The target is an Hpt domain-containing protein from Lentisphaerota: MVGIFPFDRDIWGAEKEGVAMKAEIRQYIVEELELDDEETIVMLLDSYTESLNKNLELLRESLQAGNITEAVGVAHAMKGASANIGAQPFFEVCRAIELVLKSGDVATGKKLLGDLLAMHEAFLREAL

The starting design is a minibinder of 67 residues: RRRRRRRLVAFLERLRELLREAGDGDPEAYRLYFQGFDAILSDYVRERRRRRRRRRRRRRRRRRRRR

The site on the target is mostly helical. It offers hydrophobic side chains such as L33, L35, M43, L44 and I85, a more polar stretch from D46 to N55, and an acidic cluster of E31, E32 and E34. All structures and binding effects here are computed, not measured.

Each variant is made from the current lead, the best design so far. At first that is the starting design, which cannot be placed reliably on the target.

## Variant 1

Probably, R31→K/F37→M/R52→A leaves the binder binding the target less tightly. All three swaps lie in the binder's second helix. Neither design has a dependable pose, so contacts cannot explain the loss, and the swaps are dropped.

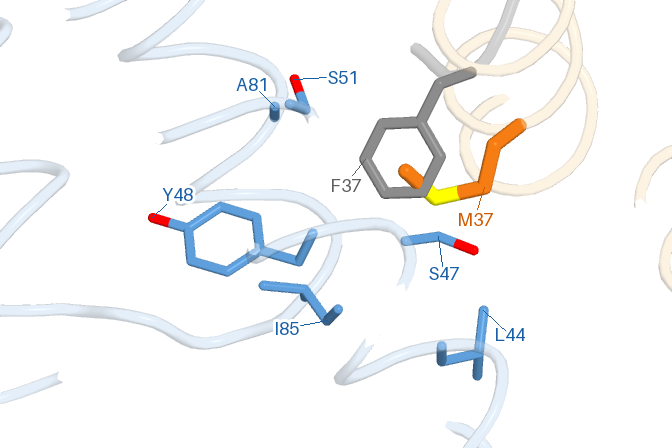
F37→M, with the old side chain gray, the new one orange, and target residues including L44, S47 and Y48 blue. Each close-up shows one of several predicted models, with close polar atoms joined by dashes; a bond that most other predictions lack is treated as absent in the text.

## Variant 2

Change: Y30→R. Predicted effect on the binder's hold: neither tighter nor looser. Trading an aromatic ring for a positive charge on the second helix leaves the pose unresolved, and Y30 stays.

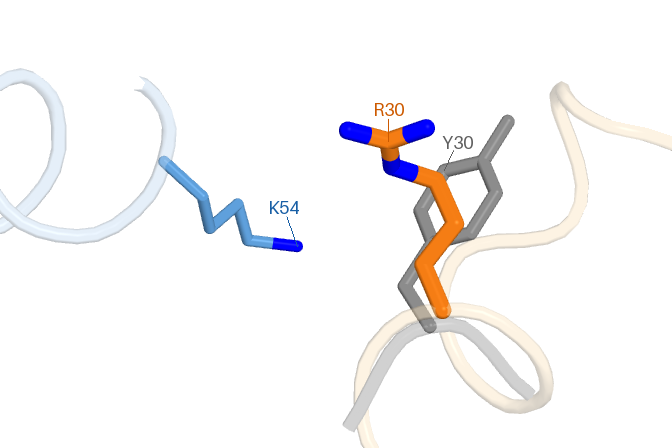
Y30→R near target K54, with the old binder laid onto the new pose.

## Variant 3

F34→L appears beneficial to predicted binding. The binder now takes a defined position, with this second-helix leucine against target S51, K54 and N55. Leucine is smaller than phenylalanine and favors helices, so it may let the two surfaces sit closer together. This becomes the current lead.

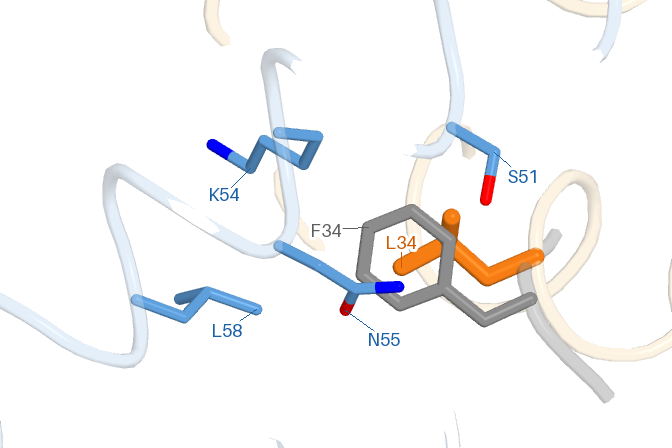
F34→L beside target S51, K54, N55 and L58.

## Variant 4

The L41→E variant is predicted to bind far less avidly than the current lead. L41, on the binder's second helix, rests against target N84 and I85; with glutamate, the pose becomes uncertain. Partly burying a charge there is probably costly. L41 stays.

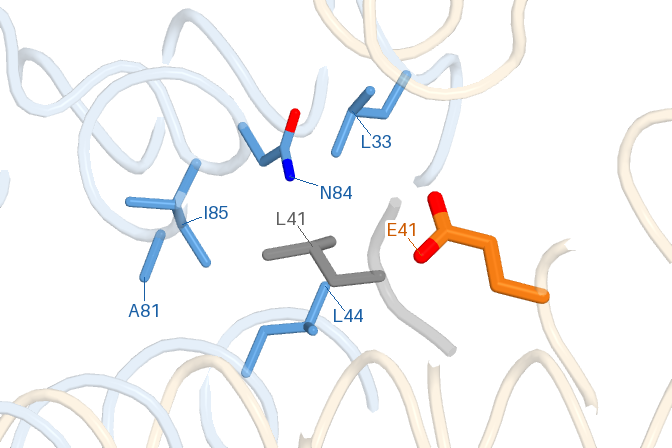
L41→E laid onto the earlier pose, near target L44, N84 and I85.

## Variant 5

R16→G is expected to leave the binder binding less tightly. The first-helix arginine only grazes target M43, D46 and S47, but glycine makes no lasting contact, and binder Y33 loses its packing against target S51. Glycine's flexibility may also unsettle the helix. R16 stays.

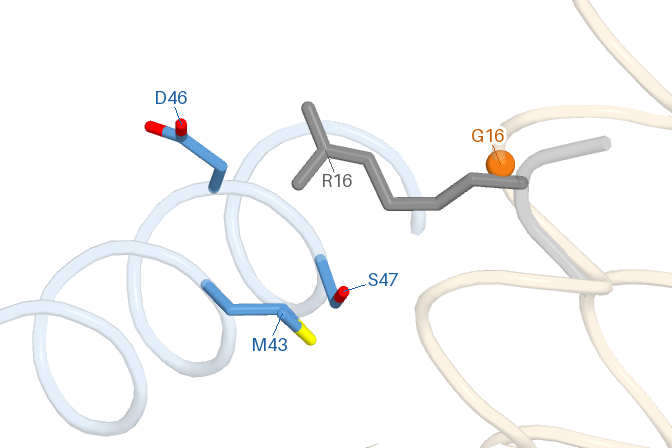
R16→G beside target M43, D46 and S47.

## Variant 6

Change: R5→L. Predicted effect on the binder's hold: looser. The arginine, early in the first helix, lies against target L35. Leucine might seem a natural partner, yet the pose is no longer dependable, perhaps because the acidic target residues around L35 favor a positive charge. The swap is dropped.

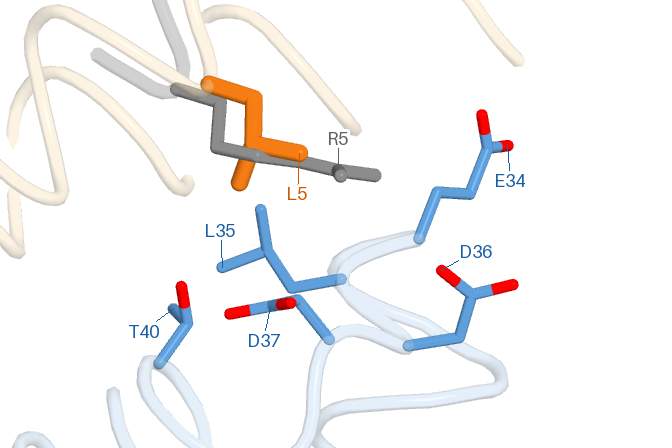
R5→L near target E34, L35, D36 and D37.

## Variant 7

R5→K appears beneficial to modelled binding. Lysine keeps the contact with target L35 and adds a salt bridge to target D37. Its carbon chain can pack much as arginine's does, while its shorter reach may position the charge better. K5 joins L34 in the current lead.

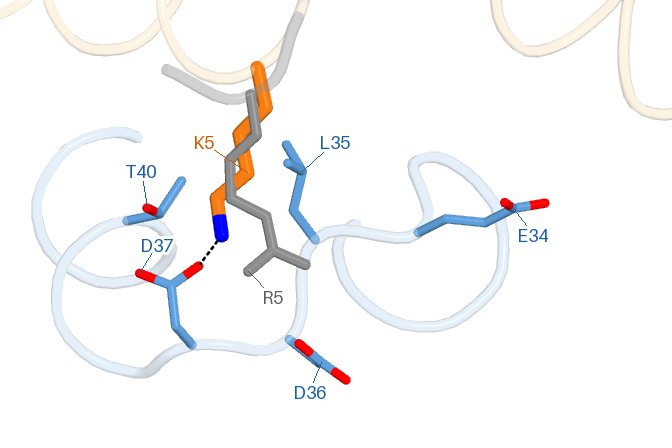
R5→K near target L35, D37 and T40.

## Variant 8

The Q35→D variant is predicted to bind less avidly than the current lead. Neither side chain at this second-helix position steadily touches the target, but its neighbors shift. Binder Y33 loses a hydrogen bond to the target's S47 backbone and its packing on S51, while binder L34 trades target N55 for E50. Aspartate, a poor helix former, may disturb the local geometry. Q35 stays.

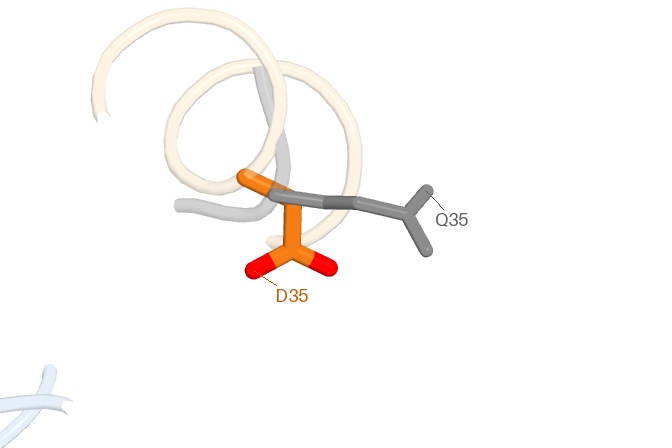
Q35→D, with no target residue close enough to draw.

## Variant 9

Probably, K5→Y leaves the modelled binder binding far less tightly. Lysine engages target L35 and D37, whereas tyrosine yields no reliable pose. As with leucine, an uncharged side chain cannot form a salt bridge, which suggests that positive charge matters here. K5 stays.

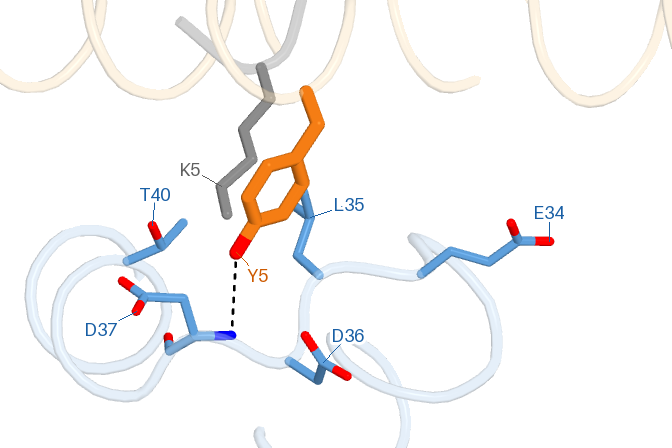
K5→Y near target E34, L35 and D37.

## Variant 10

Change: Y33→W. Predicted effect on the binder's hold: looser. Both rings pack from the second helix onto target S47, E50 and S51, but only tyrosine hydrogen-bonds to the S47 backbone. Extra bulk apparently cannot replace that well-placed hydroxyl, and Y33 is kept.

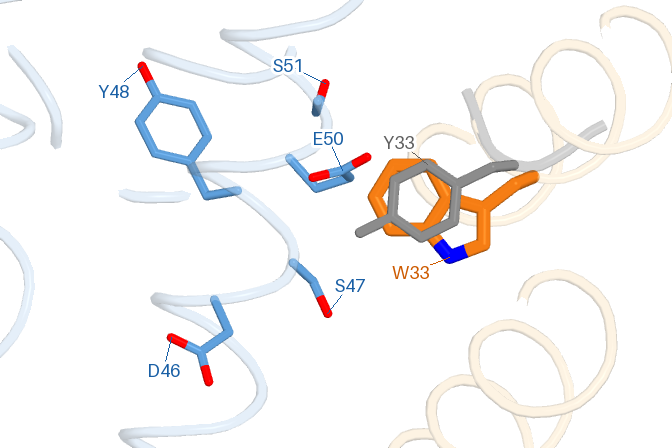
Y33→W beside target S47, E50 and S51.

## Variant 11

L41→K appears highly detrimental to predicted binding. Leucine's packing against target N84 and I85 gives way to an uncertain pose. Since charges of both signs fare badly, the likely problem is losing a hydrophobic side chain. L41 stays.

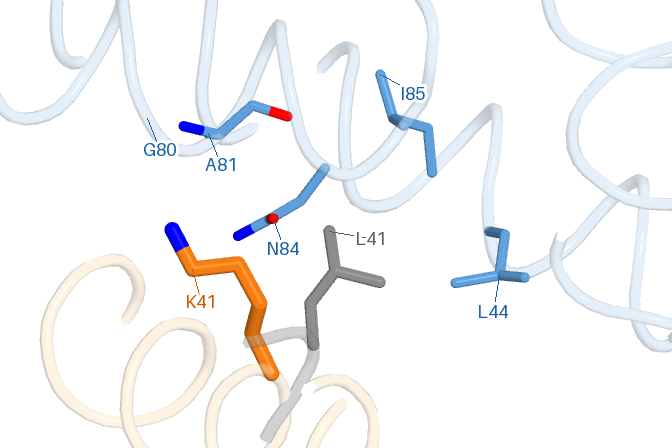
L41→K laid onto the earlier pose, near target A81, N84 and I85.

## Variant 12

The L8→F/R48→V/R65→P variant is predicted to bind far more avidly than the current lead. On the first helix, L8 only brushes target L35, while the larger F8 packs against both L35 and L44. On the second, V48 keeps arginine's packing on target L33 and E34 but gives up its salt bridge to E34. Binder position 65, in a loop, has no steady contact before or after.

Elsewhere, binder R16 gains a hydrogen bond to target S47, and binder Y30 and F37 gain packing on target E50 and L44 respectively, though binder L41 loses target I85. Fuller hydrophobic packing is a plausible explanation, but no swap is tested alone. All three enter the current lead.

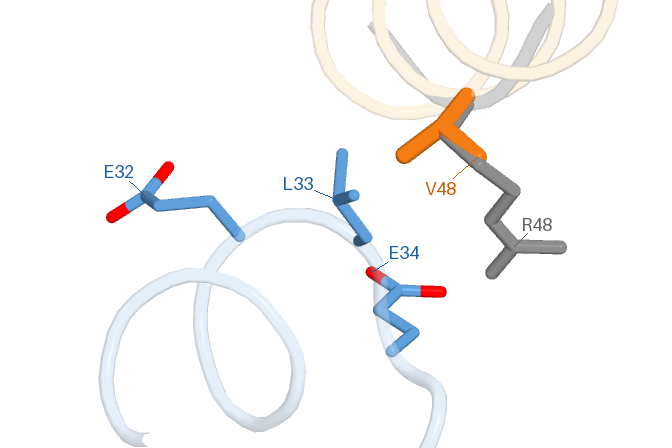
R48→V beside target E32, L33 and E34.

## Variant 13

E13→R is expected to leave the binder binding far less tightly. This first-helix position exchanges packing on target M43 for a salt bridge to target E39, and binder K5 gains a hydrogen bond to the target's E34 backbone. The packing may be worth more than these polar links, though the contacts do not explain so large a loss. E13 stays.

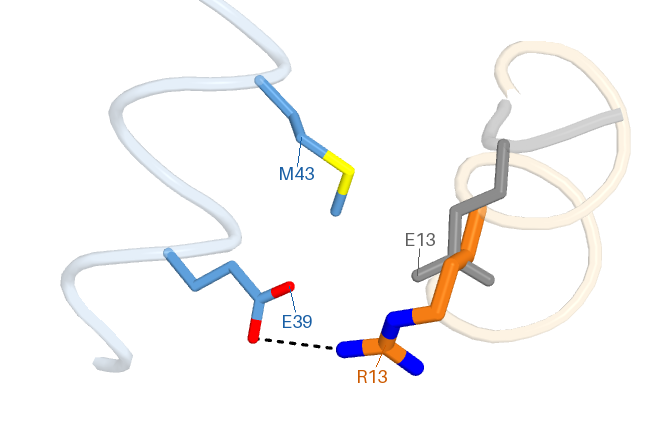
E13→R near target E39 and M43.

## Variant 14

Change: L41→H. Predicted effect on the binder's hold: much looser. Leucine now touches just target N84, yet replacing it again leaves the pose unresolved. A polar ring seems no better suited here than a charge, and L41 is kept.

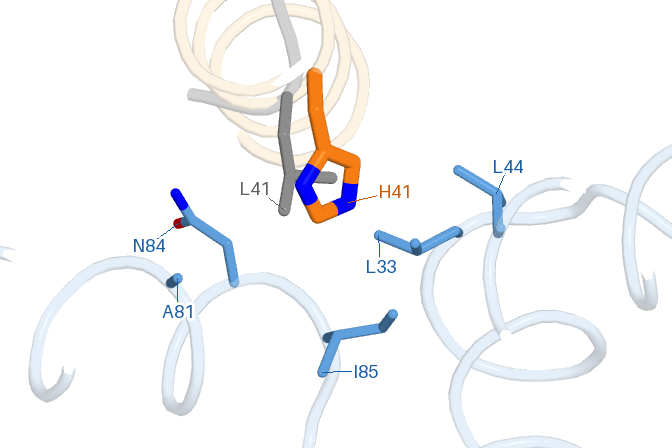
L41→H near target L44, N84 and I85.

## Variant 15

K5→H/L34→H/R52→Q appears highly detrimental to modelled binding. Binder H5 keeps target L35 and adds D37 and T40, hydrogen-bonding to the latter. Binder H34 keeps target S51 but loses K54 and N55. Binder Q52 makes only hydrogen bonds where arginine has salt bridges to target E32 and E34.

Meanwhile, binder R49 gains a salt bridge to target E32, and binder L19 and Y30 lose hold of target E50. The blame cannot be divided among the swaps, and none is kept.

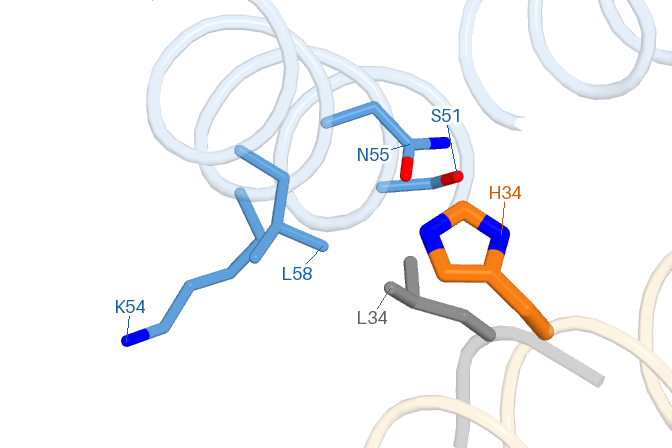
L34→H beside target S51, K54 and N55.

## Variant 16

The R1→L variant is predicted to bind about as well as the current lead. At the binder's looped tip, arginine has no steady partner, whereas leucine touches target E34. Binder K5 also gains packing and a backbone hydrogen bond there. Contacts at a flexible end may be worth little, and R1 stays.

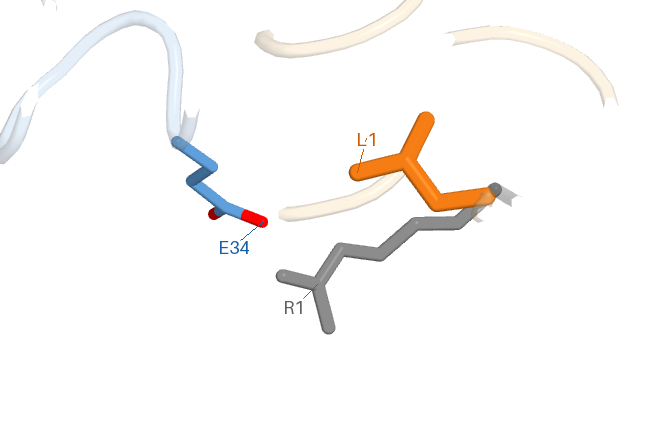
R1→L near target E34.

## Variant 17

Probably, L12→V/R16→H/L41→A leaves the modelled binder binding far less tightly. In the current lead, first-helix L12 packs against target M43, L44 and S47. Binder R16 touches target M43 and bonds to D46 and S47, while binder L41 meets target N84. Shortening all three leaves no dependable pose, perhaps because the interface is underfilled. The swaps are dropped.

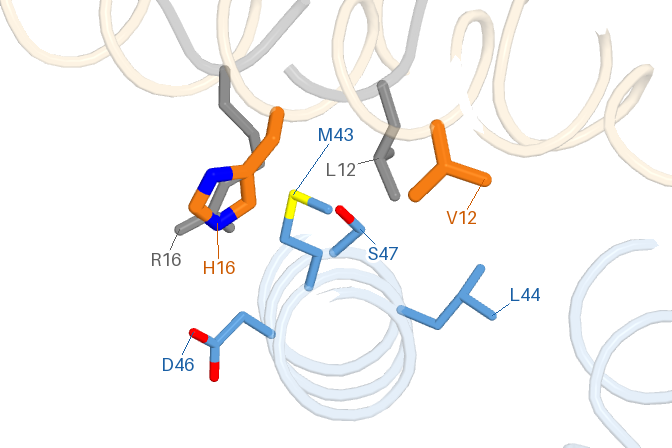
L12→V/R16→H beside target M43, L44, D46 and S47.

## Variant 18

Change: R1→K/L34→K/R51→K. Predicted effect on the binder's hold: much looser. Binder K1 grazes target E34, and second-helix K51 preserves arginine's salt bridge to it. Binder K34 replaces leucine's packing with hydrogen bonds to target S47 and S51.

Binder L41 gains target L44, and binder R49 bonds to the target's A83 backbone. However, binder F8 and L12 lose target L44, and binder E13 loses target M43. This suggests a shift that weakens first-helix packing, though no single swap can be blamed. None is kept.

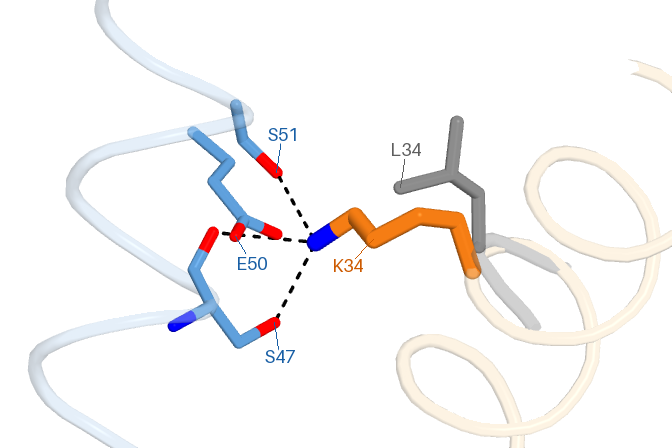
L34→K near target S47, E50 and S51, with the old binder laid onto the new pose.

## Variant 19

F37→M/S42→I/R52→D appears highly detrimental to predicted binding. In the current lead, binder F37 covers target L44, S47, Y48 and S51, binder S42 skims target N84, and binder R52 forms salt bridges to target E32 and E34. The variant has no reliable pose. Losing the ring and placing an acid near acids could both contribute. The swaps are dropped.

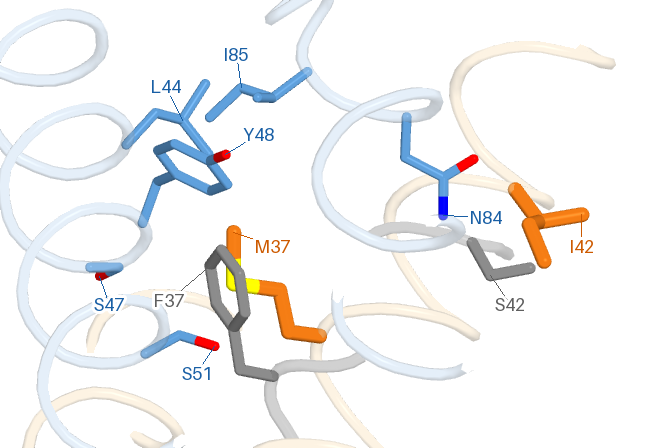
F37→M/S42→I near target L44, Y48, N84 and I85.

## The final design

The best design carries R5→K/L8→F/F34→L/R48→V/R65→P. It has a confidently modelled interface and is predicted to bind far better than the start.

Its sequence is: RRRRKRRFVAFLERLRELLREAGDGDPEAYRLYLQGFDAILSDYVREVRRRRRRRRRRRRRRRRPRR

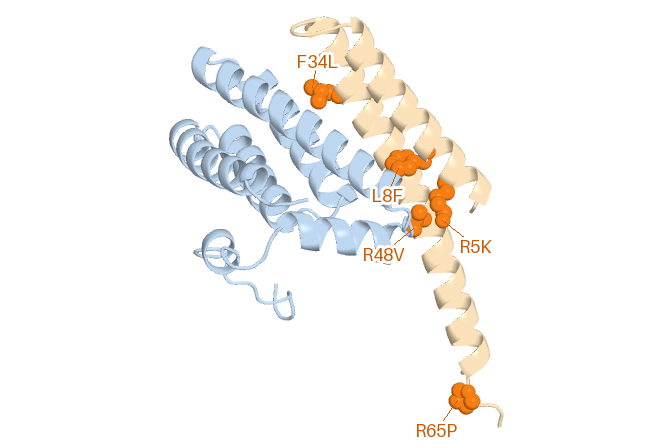
The final complex, with the target pale blue, the binder pale orange, and side chains that differ from the start as orange spheres.

## What the target wants

The predictions favor two binder helices sharing a hydrophobic face. Binder F8, L12 and F37 converge on target L44, while binder Y44 and V48 cover the target's L33 to L35 stretch. Single swaps support leucine over phenylalanine at binder position 34, and strongly over glutamate, lysine or histidine at 41.

Around that face, they favor specific polar side chains on the binder: lysine at 5 beside the acidic loop, glutamate at 13 against target M43, arginine at 16 toward target D46 and S47, and tyrosine at 33 for its bond to the target backbone. Binder R51, R52 and R55 complement the acidic cluster, though none is tested alone.

The predictions argue against leucine or tyrosine at binder position 5, polar replacements at 41 and probably at 34, and poor helix formers such as glycine at 16 or aspartate at 35, even where the original side chain has little or no contact with the target.